Tuning an antibody against a YcfA-like protein

The target is a bacterial YcfA-like protein: MTKIDKLIARLLAKPKDLTFDELVAIFKSFGFEVGNKGKTSGSRVEFYSEELDISFYTHKPHPSSIVKSYVIKEVIVFLKEKELL

The starting antibody Fv, with each chain numbered sequentially: VH: DVQLQESGPSLVKPSQTLSLTCSVTGDSLTSKINSWIRKFPGNRLEYMGYVYGEVVRYYNPSLKSRISITRDTSKNQYYLDLNSVTTEDTATYYCANGAPGYWGQGTLVTVSA VL: DIVLTQSPATLSVTPGNSVSLSCRASQSVSNKLHWYQQKSHESPRLLIKYASTLESGIPSRFRGRGRGTRFRLSINSVETEDFGMYFCQQTLRRPFTFGGGTKLEIK

Backbone model:
């Protein structure tokens, strides 16, 4: 079982301590890139796949680096709805 | 410049596993959808499945559990395994990079006793 | 599965004339409809992606139009190198599907 397979399994368990960097790694494993879309900087983040022409939008967590539980649930729903899980 | 080359047997017996290799040059395997597509006698095309990113795989339900697509990024190759073949699996098999994208030359595989 | 229906099945044309090929989807594919050319004993070649975007290296006499369920590929002033098979592909929903093709042949 690879490092990324373990990380995906962790995501699916809906952890309370998933970091933003771990979320980025998960999205990259599904073929997404990460970027800041729009003209204003701030915390807004886009995970996008040019090949699939789809995006997931969120914000960087503040003040900690821990992704909030509702975002984890939204990510899981997104990946299932896009037929990636 | 992306180039793809299919390789493998041209003749397979019924009930055996058809195994093909796609060798890719000019792009990495993880940035694009890497597909297998086949063209039957009579020119009907069927999309068989793909791999994408590190973890995404898709198999056409028409092939059920008979199909497996895997890859080896160190060799820049990906593979098709199609189990329990019958004469109805006789087709020209193509690999493709991108959806839409670039296709290999194709390889004719005949399934015959 | 989304069914793509191409018409006509065969189109005979004299070089220099213009033609238009049709692809109809059984349900909307948005702009996720692509056109390929395949000549005898060759790989399929991507001509148009996302309904209307000309692929790099493809002559400007090729033009794609359409959205939703109805798409057309036009070839202005057909050249002898253009004869062969043309097929559409949708990539909105898995399984990705192909049309049955239109054969473009010399009149």

None of these antibodies has been made or tested, and all structures and binding effects are computed predictions.

1. What happens on changing heavy-chain tyrosine 52 to alanine? The tyrosine lies against target Gly31, Glu51 and Leu52, and hydrogen-bonds to Ser49 and the Gly31 backbone. Prediction: The modelled interaction gets much weaker, and no reliable bound structure emerges. Alanine probably leaves too much empty space.

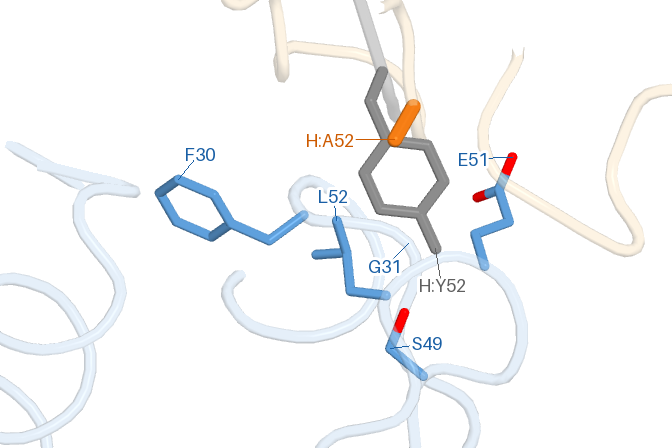
Heavy-chain tyrosine 52 (gray) to alanine (orange), with target Gly31, Ser49, Glu51 and Leu52 in blue. Dashes in these pictures mark polar contacts in a single prediction; the text counts only contacts that most of the models share.

2. How about heavy-chain glycine 53 to leucine, where the glycine just grazes target Ser29, Phe30 and Gly31? Prediction: The mutant is expected to be a weaker binder. Leucine also brushes target Lys28, but heavy-chain Tyr52 and Glu54 lose their hydrogen bonds to the target, suggesting that the added bulk shifts the loop.

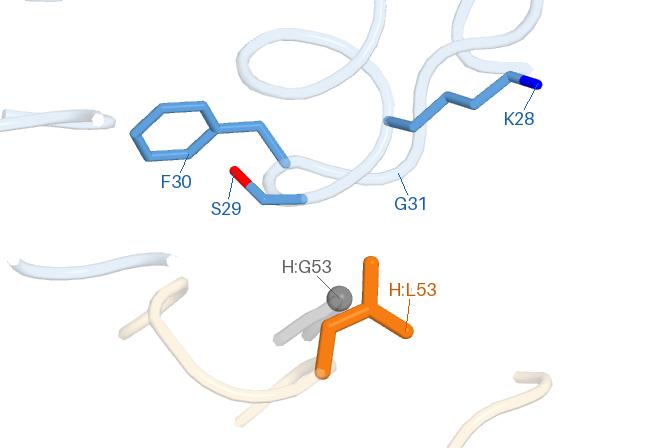
Heavy-chain glycine 53 to leucine, beside target Lys28 through Gly31.

3. Can a substitution of heavy-chain tyrosine 52 to lysine serve the site around target Gly31, Ser49 and Leu52? Prediction: Binding is far less likely, by the model, with no dependable placement. Lysine has length, but its flexible, charged side chain presumably cannot mimic a flat ring.

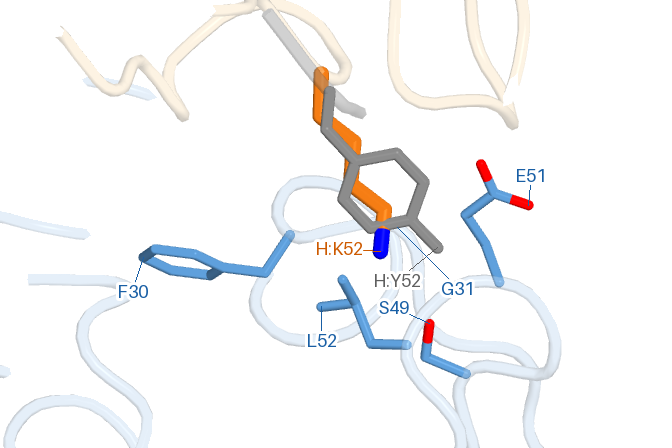
Heavy-chain tyrosine 52 to lysine, overlaid on the parent's pose near target Gly31, Ser49 and Leu52.

4. What about heavy-chain glutamate 54 to arginine? The glutamate rests on target Ser29, and their backbones share a hydrogen bond. Prediction: Computed binding is sharply reduced, and the complex becomes uncertain. Arginine could in principle make the same backbone bond, so its charge or size may be responsible.

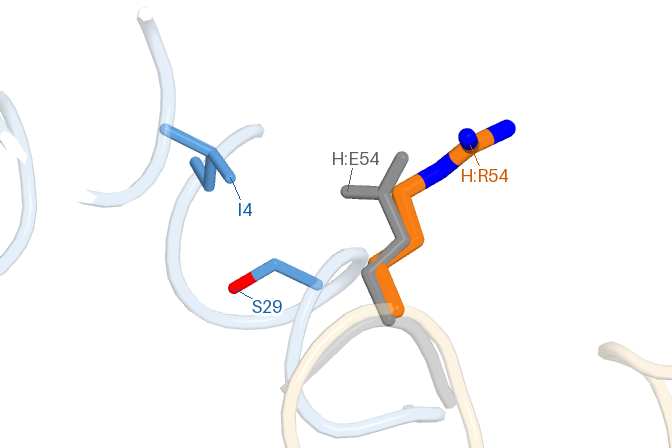
Heavy-chain glutamate 54 to arginine, overlaid on the parent's pose near target Ile4 and Ser29.

5. What comes of pairing heavy-chain valine 55 to tryptophan with light-chain arginine 94 to glycine? The valine nestles against target Ile8, Ser29 and Phe30, bonding to the Ser29 backbone. The arginine forms a salt bridge with target Glu83 and bonds to its backbone. Prediction: A much weaker binder is expected, with no settled pose. Tryptophan may crowd the target's helices, but the two effects cannot be separated.

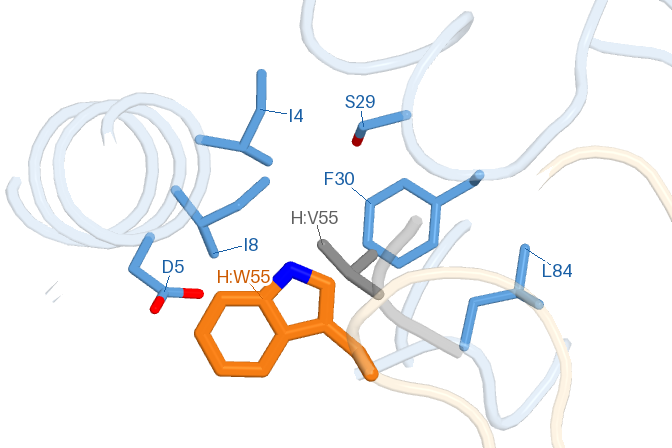
Heavy-chain valine 55 to tryptophan, near target Ile8, Ser29 and Phe30.

6. How does light-chain lysine 32 to histidine fare alongside light-chain arginine 94 to lysine? The original residues form salt bridges with target Asp53 and Glu83, respectively. Prediction: Modelled binding is essentially unchanged, and the parent stays. His32 makes no lasting contact, while Lys94 keeps only the bond to the Glu83 backbone. Both salt bridges look dispensable here.

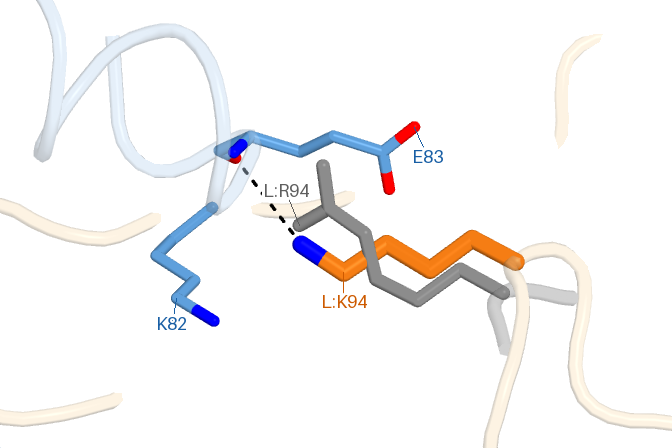
Light-chain arginine 94 to lysine, beside target Lys82 and Glu83.

7. What does heavy-chain valine 55 to tyrosine do alone, where valine meets target Ile8, Ser29 and Phe30? Prediction: The model rates this mutant much less likely to bind and cannot place it reliably. Together with the tryptophan mutant, this suggests a hydrophobic site too tight for a large ring.

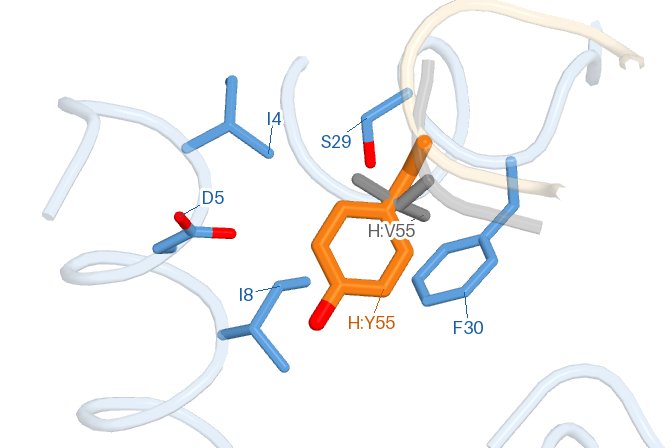
Heavy-chain valine 55 to tyrosine, near target Ile4, Ile8, Ser29 and Phe30.

8. What follows from heavy-chain valine 56 to threonine plus light-chain tyrosine 50 to asparagine? The valine sits against target Phe30 and Leu84, while the tyrosine skims target Glu50. Prediction: The modelled interaction gets weaker. Thr56 makes only glancing contacts and Asn50 none that persist, although heavy-chain Val55 gains contact with target Ile4. A hydroxyl may suit the oily patch poorly, but neither substitution is tested alone.

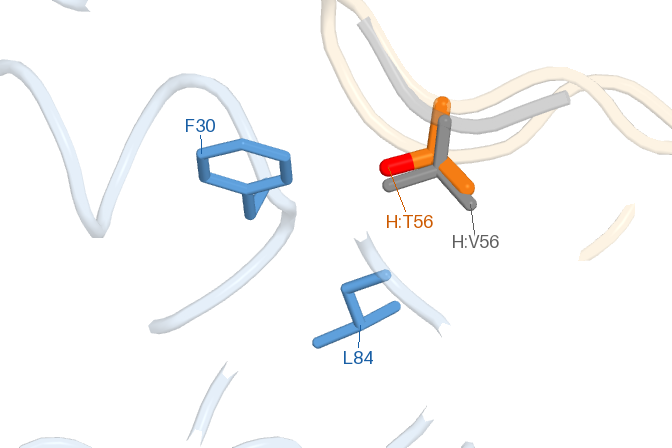
Heavy-chain valine 56 to threonine, beside target Phe30 and Leu84.

9. How does heavy-chain isoleucine 33 to asparagine play out? Isoleucine leans on target Glu51 and hydrogen-bonds to it through its own backbone. Prediction: Expected binding is greatly reduced, leaving no trustworthy structure. A branched, nonpolar side chain may be what holds this backbone in position.

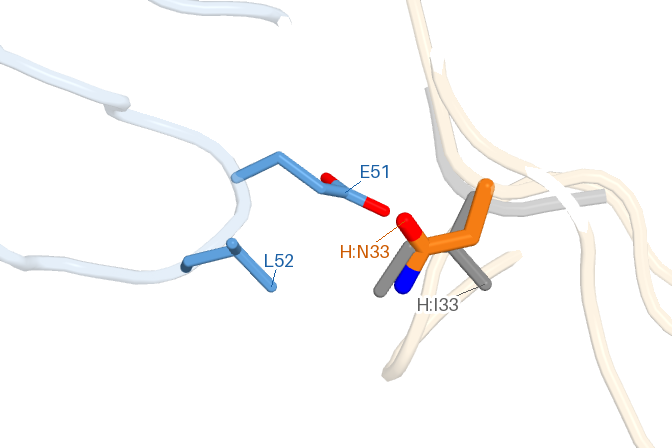
Heavy-chain isoleucine 33 to asparagine, overlaid on the parent's pose near target Glu51 and Leu52.

10. Does heavy-chain tyrosine 52 to glutamine suit the spot where tyrosine bonds to target Gly31 and Ser49? Prediction: The mutant is expected to be a far weaker binder, and its position is unresolved. Glutamine can form hydrogen bonds, so the ring's shape and reach probably matter too.

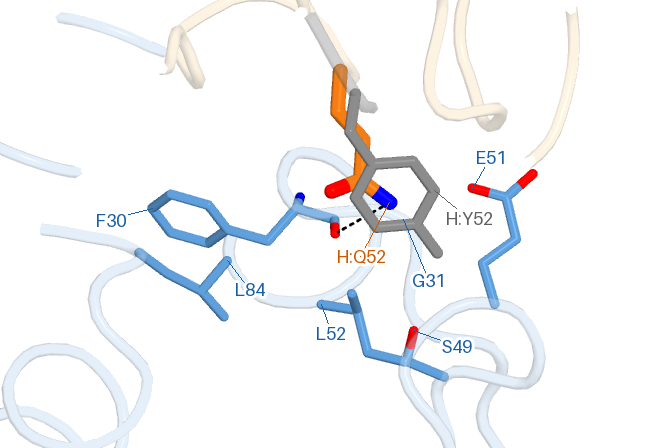
Heavy-chain tyrosine 52 to glutamine, with target Gly31, Ser49, Glu51 and Leu52.

11. What is the effect of light-chain tyrosine 50 to glycine, removing a ring that only brushes target Glu50? Prediction: The modelled interaction gets stronger, and this mutant becomes the parent. Glycine makes no stable contact with the target, so the contacts do not explain the gain.

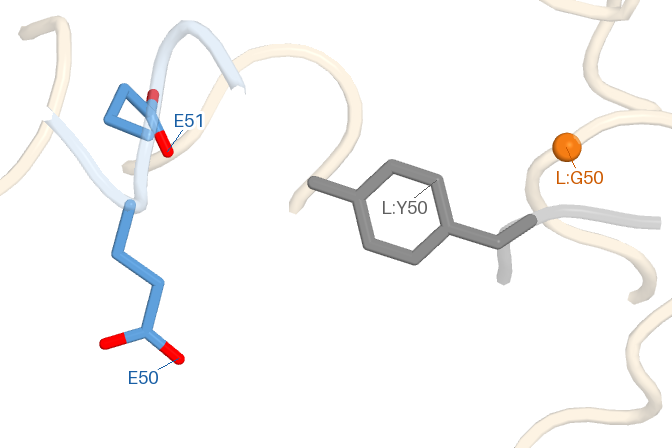
Light-chain tyrosine 50 to glycine, near target Glu50 and Glu51.

12. What if heavy-chain glutamate 54 to leucine accompanies light-chain glycine 50 to arginine? In this parent, the glutamate touches target Ile4 and Ser29, while the glycine has no regular partner. Prediction: Computed binding is improved, and both substitutions carry forward. Leu54 retains the packing and backbone bond with Ser29, Arg50 grazes target Asp53, and light-chain Arg93 gains a bond to the target's Glu81 backbone. Positive charge near Asp53 may help, though either substitution could be responsible.

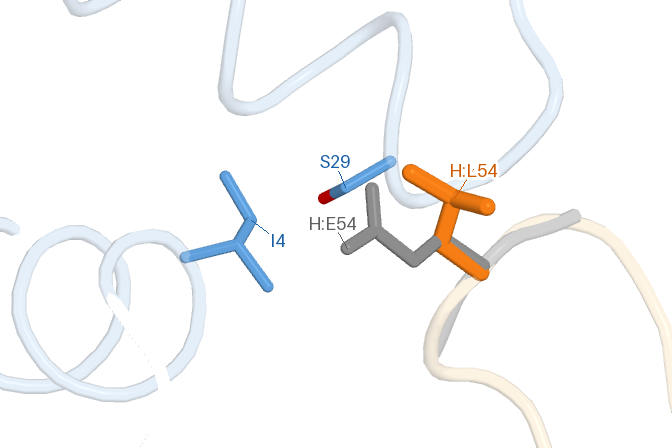
Heavy-chain glutamate 54 to leucine, beside target Ile4 and Ser29.

13. How about light-chain lysine 32 to leucine, now that the lysine only lightly touches target Leu52 and Asp53? Prediction: By the model, the mutant is far less likely to bind. Leucine finds no consistent partner, and light-chain Arg93 loses its bond to target Glu81. Since histidine is tolerated in mutant 6, this position may need polarity more than a salt bridge.

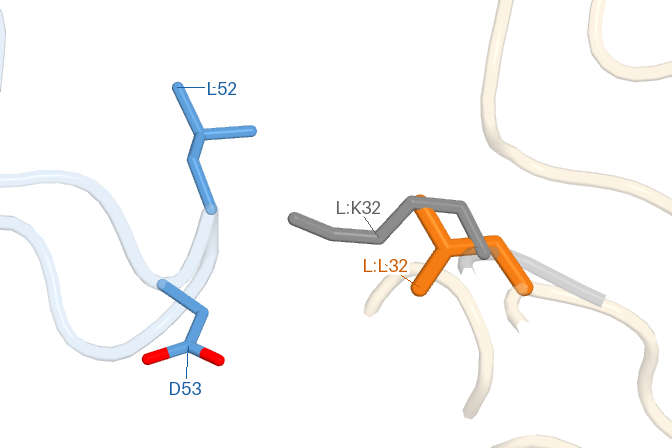
Light-chain lysine 32 to leucine, near target Leu52 and Asp53.

14. What does light-chain arginine 94 to asparagine do? The arginine engages target Glu83 through packing, hydrogen bonds and a salt bridge. Prediction: A stronger binder is expected, making this the new parent. Asn94 keeps just a hydrogen bond from its own backbone to Glu83. The salt bridge again seems unnecessary, but the contacts leave the improvement unexplained.

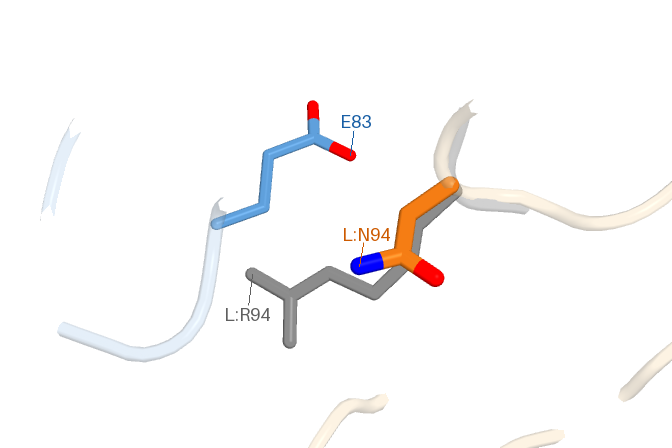
Light-chain arginine 94 to asparagine, beside target Glu83.

15. What happens with heavy-chain alanine 99 to leucine, where the alanine's backbone hydrogen-bonds to target Glu51? Prediction: The modelled interaction gets much weaker. That bond survives, and light-chain Lys32 and Asn94 even gain bonds to target Asp53 and Glu83, respectively. The contacts do not account for the loss, though crowding among the antibody's loops is possible.

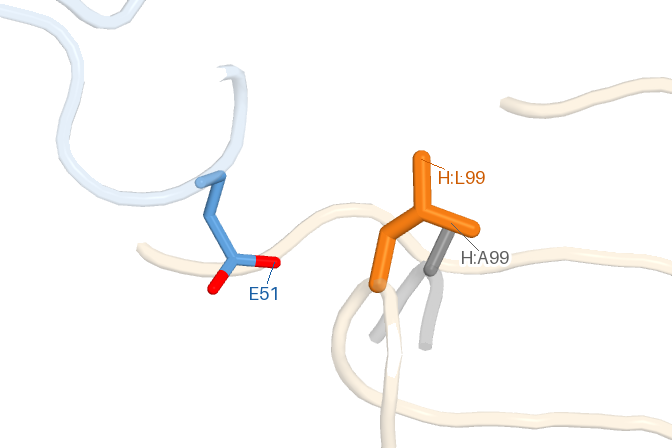
Heavy-chain alanine 99 to leucine, beside target Glu51.

16. How does heavy-chain isoleucine 33 to valine fare, shortening a side chain that rests on target Glu51 and Leu52? Prediction: Computed binding is about the same, so the parent is kept. Valine preserves the packing and backbone bond with Glu51 but gives up Leu52. Unlike asparagine, it shares isoleucine's branched, nonpolar character, which appears sufficient.

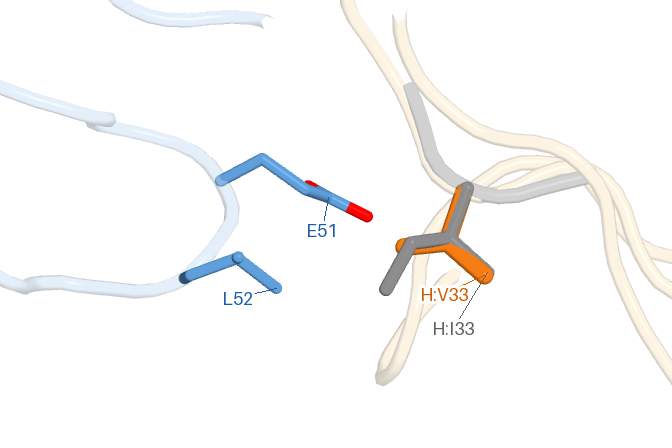
Heavy-chain isoleucine 33 to valine, near target Glu51 and Leu52.

The best design is mutant 14, predicted to bind far more strongly than the starting antibody. It carries heavy-chain glutamate 54 to leucine, light-chain tyrosine 50 to arginine (by way of glycine) and light-chain arginine 94 to asparagine.

Its sequence: VH: DVQLQESGPSLVKPSQTLSLTCSVTGDSLTSKINSWIRKFPGNRLEYMGYVYGLVVRYYNPSLKSRISITRDTSKNQYYLDLNSVTTEDTATYYCANGAPGYWGQGTLVTVSA VL: DIVLTQSPATLSVTPGNSVSLSCRASQSVSNKLHWYQQKSHESPRLLIKRASTLESGIPSRFRGRGRGTRFRLSINSVETEDFGMYFCQQTLRNPFTFGGGTKLEIK

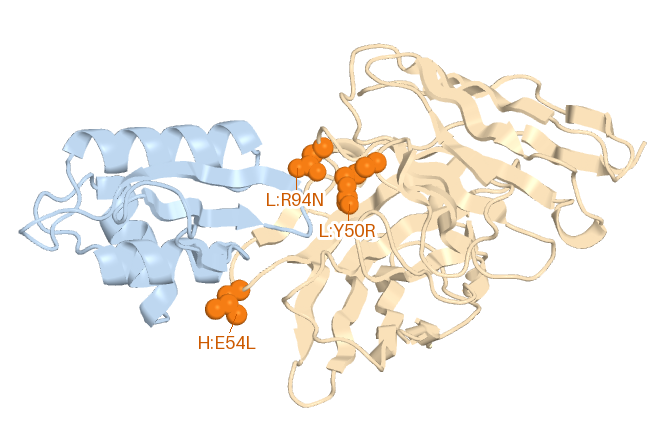
The final complex, with the target pale blue, the antibody pale orange and the substituted side chains as orange spheres.

The predictions favor an interface carried by the heavy chain. Tyr52 supplies a ring and hydrogen bonds at target Gly31 and Ser49, and alanine, lysine and glutamine are all poor replacements. Compact, nonpolar heavy-chain Val55 and Val56 cover target Ile8, Phe30 and Leu84. The backbones of heavy-chain positions 33 and 99 hold target Glu51, with isoleucine or valine favored at 33 and alanine at 99. On this chain, the model argues against asparagine at 33, leucine at 53 or 99, arginine at 54 and large rings at 55.

On the light chain, the predictions favor a polar residue over leucine at 32, near target Asp53. Position 50 does well as glycine, or as arginine when paired with heavy-chain Leu54. At light-chain position 94, asparagine is preferred to arginine, even at the cost of a salt bridge to target Glu83.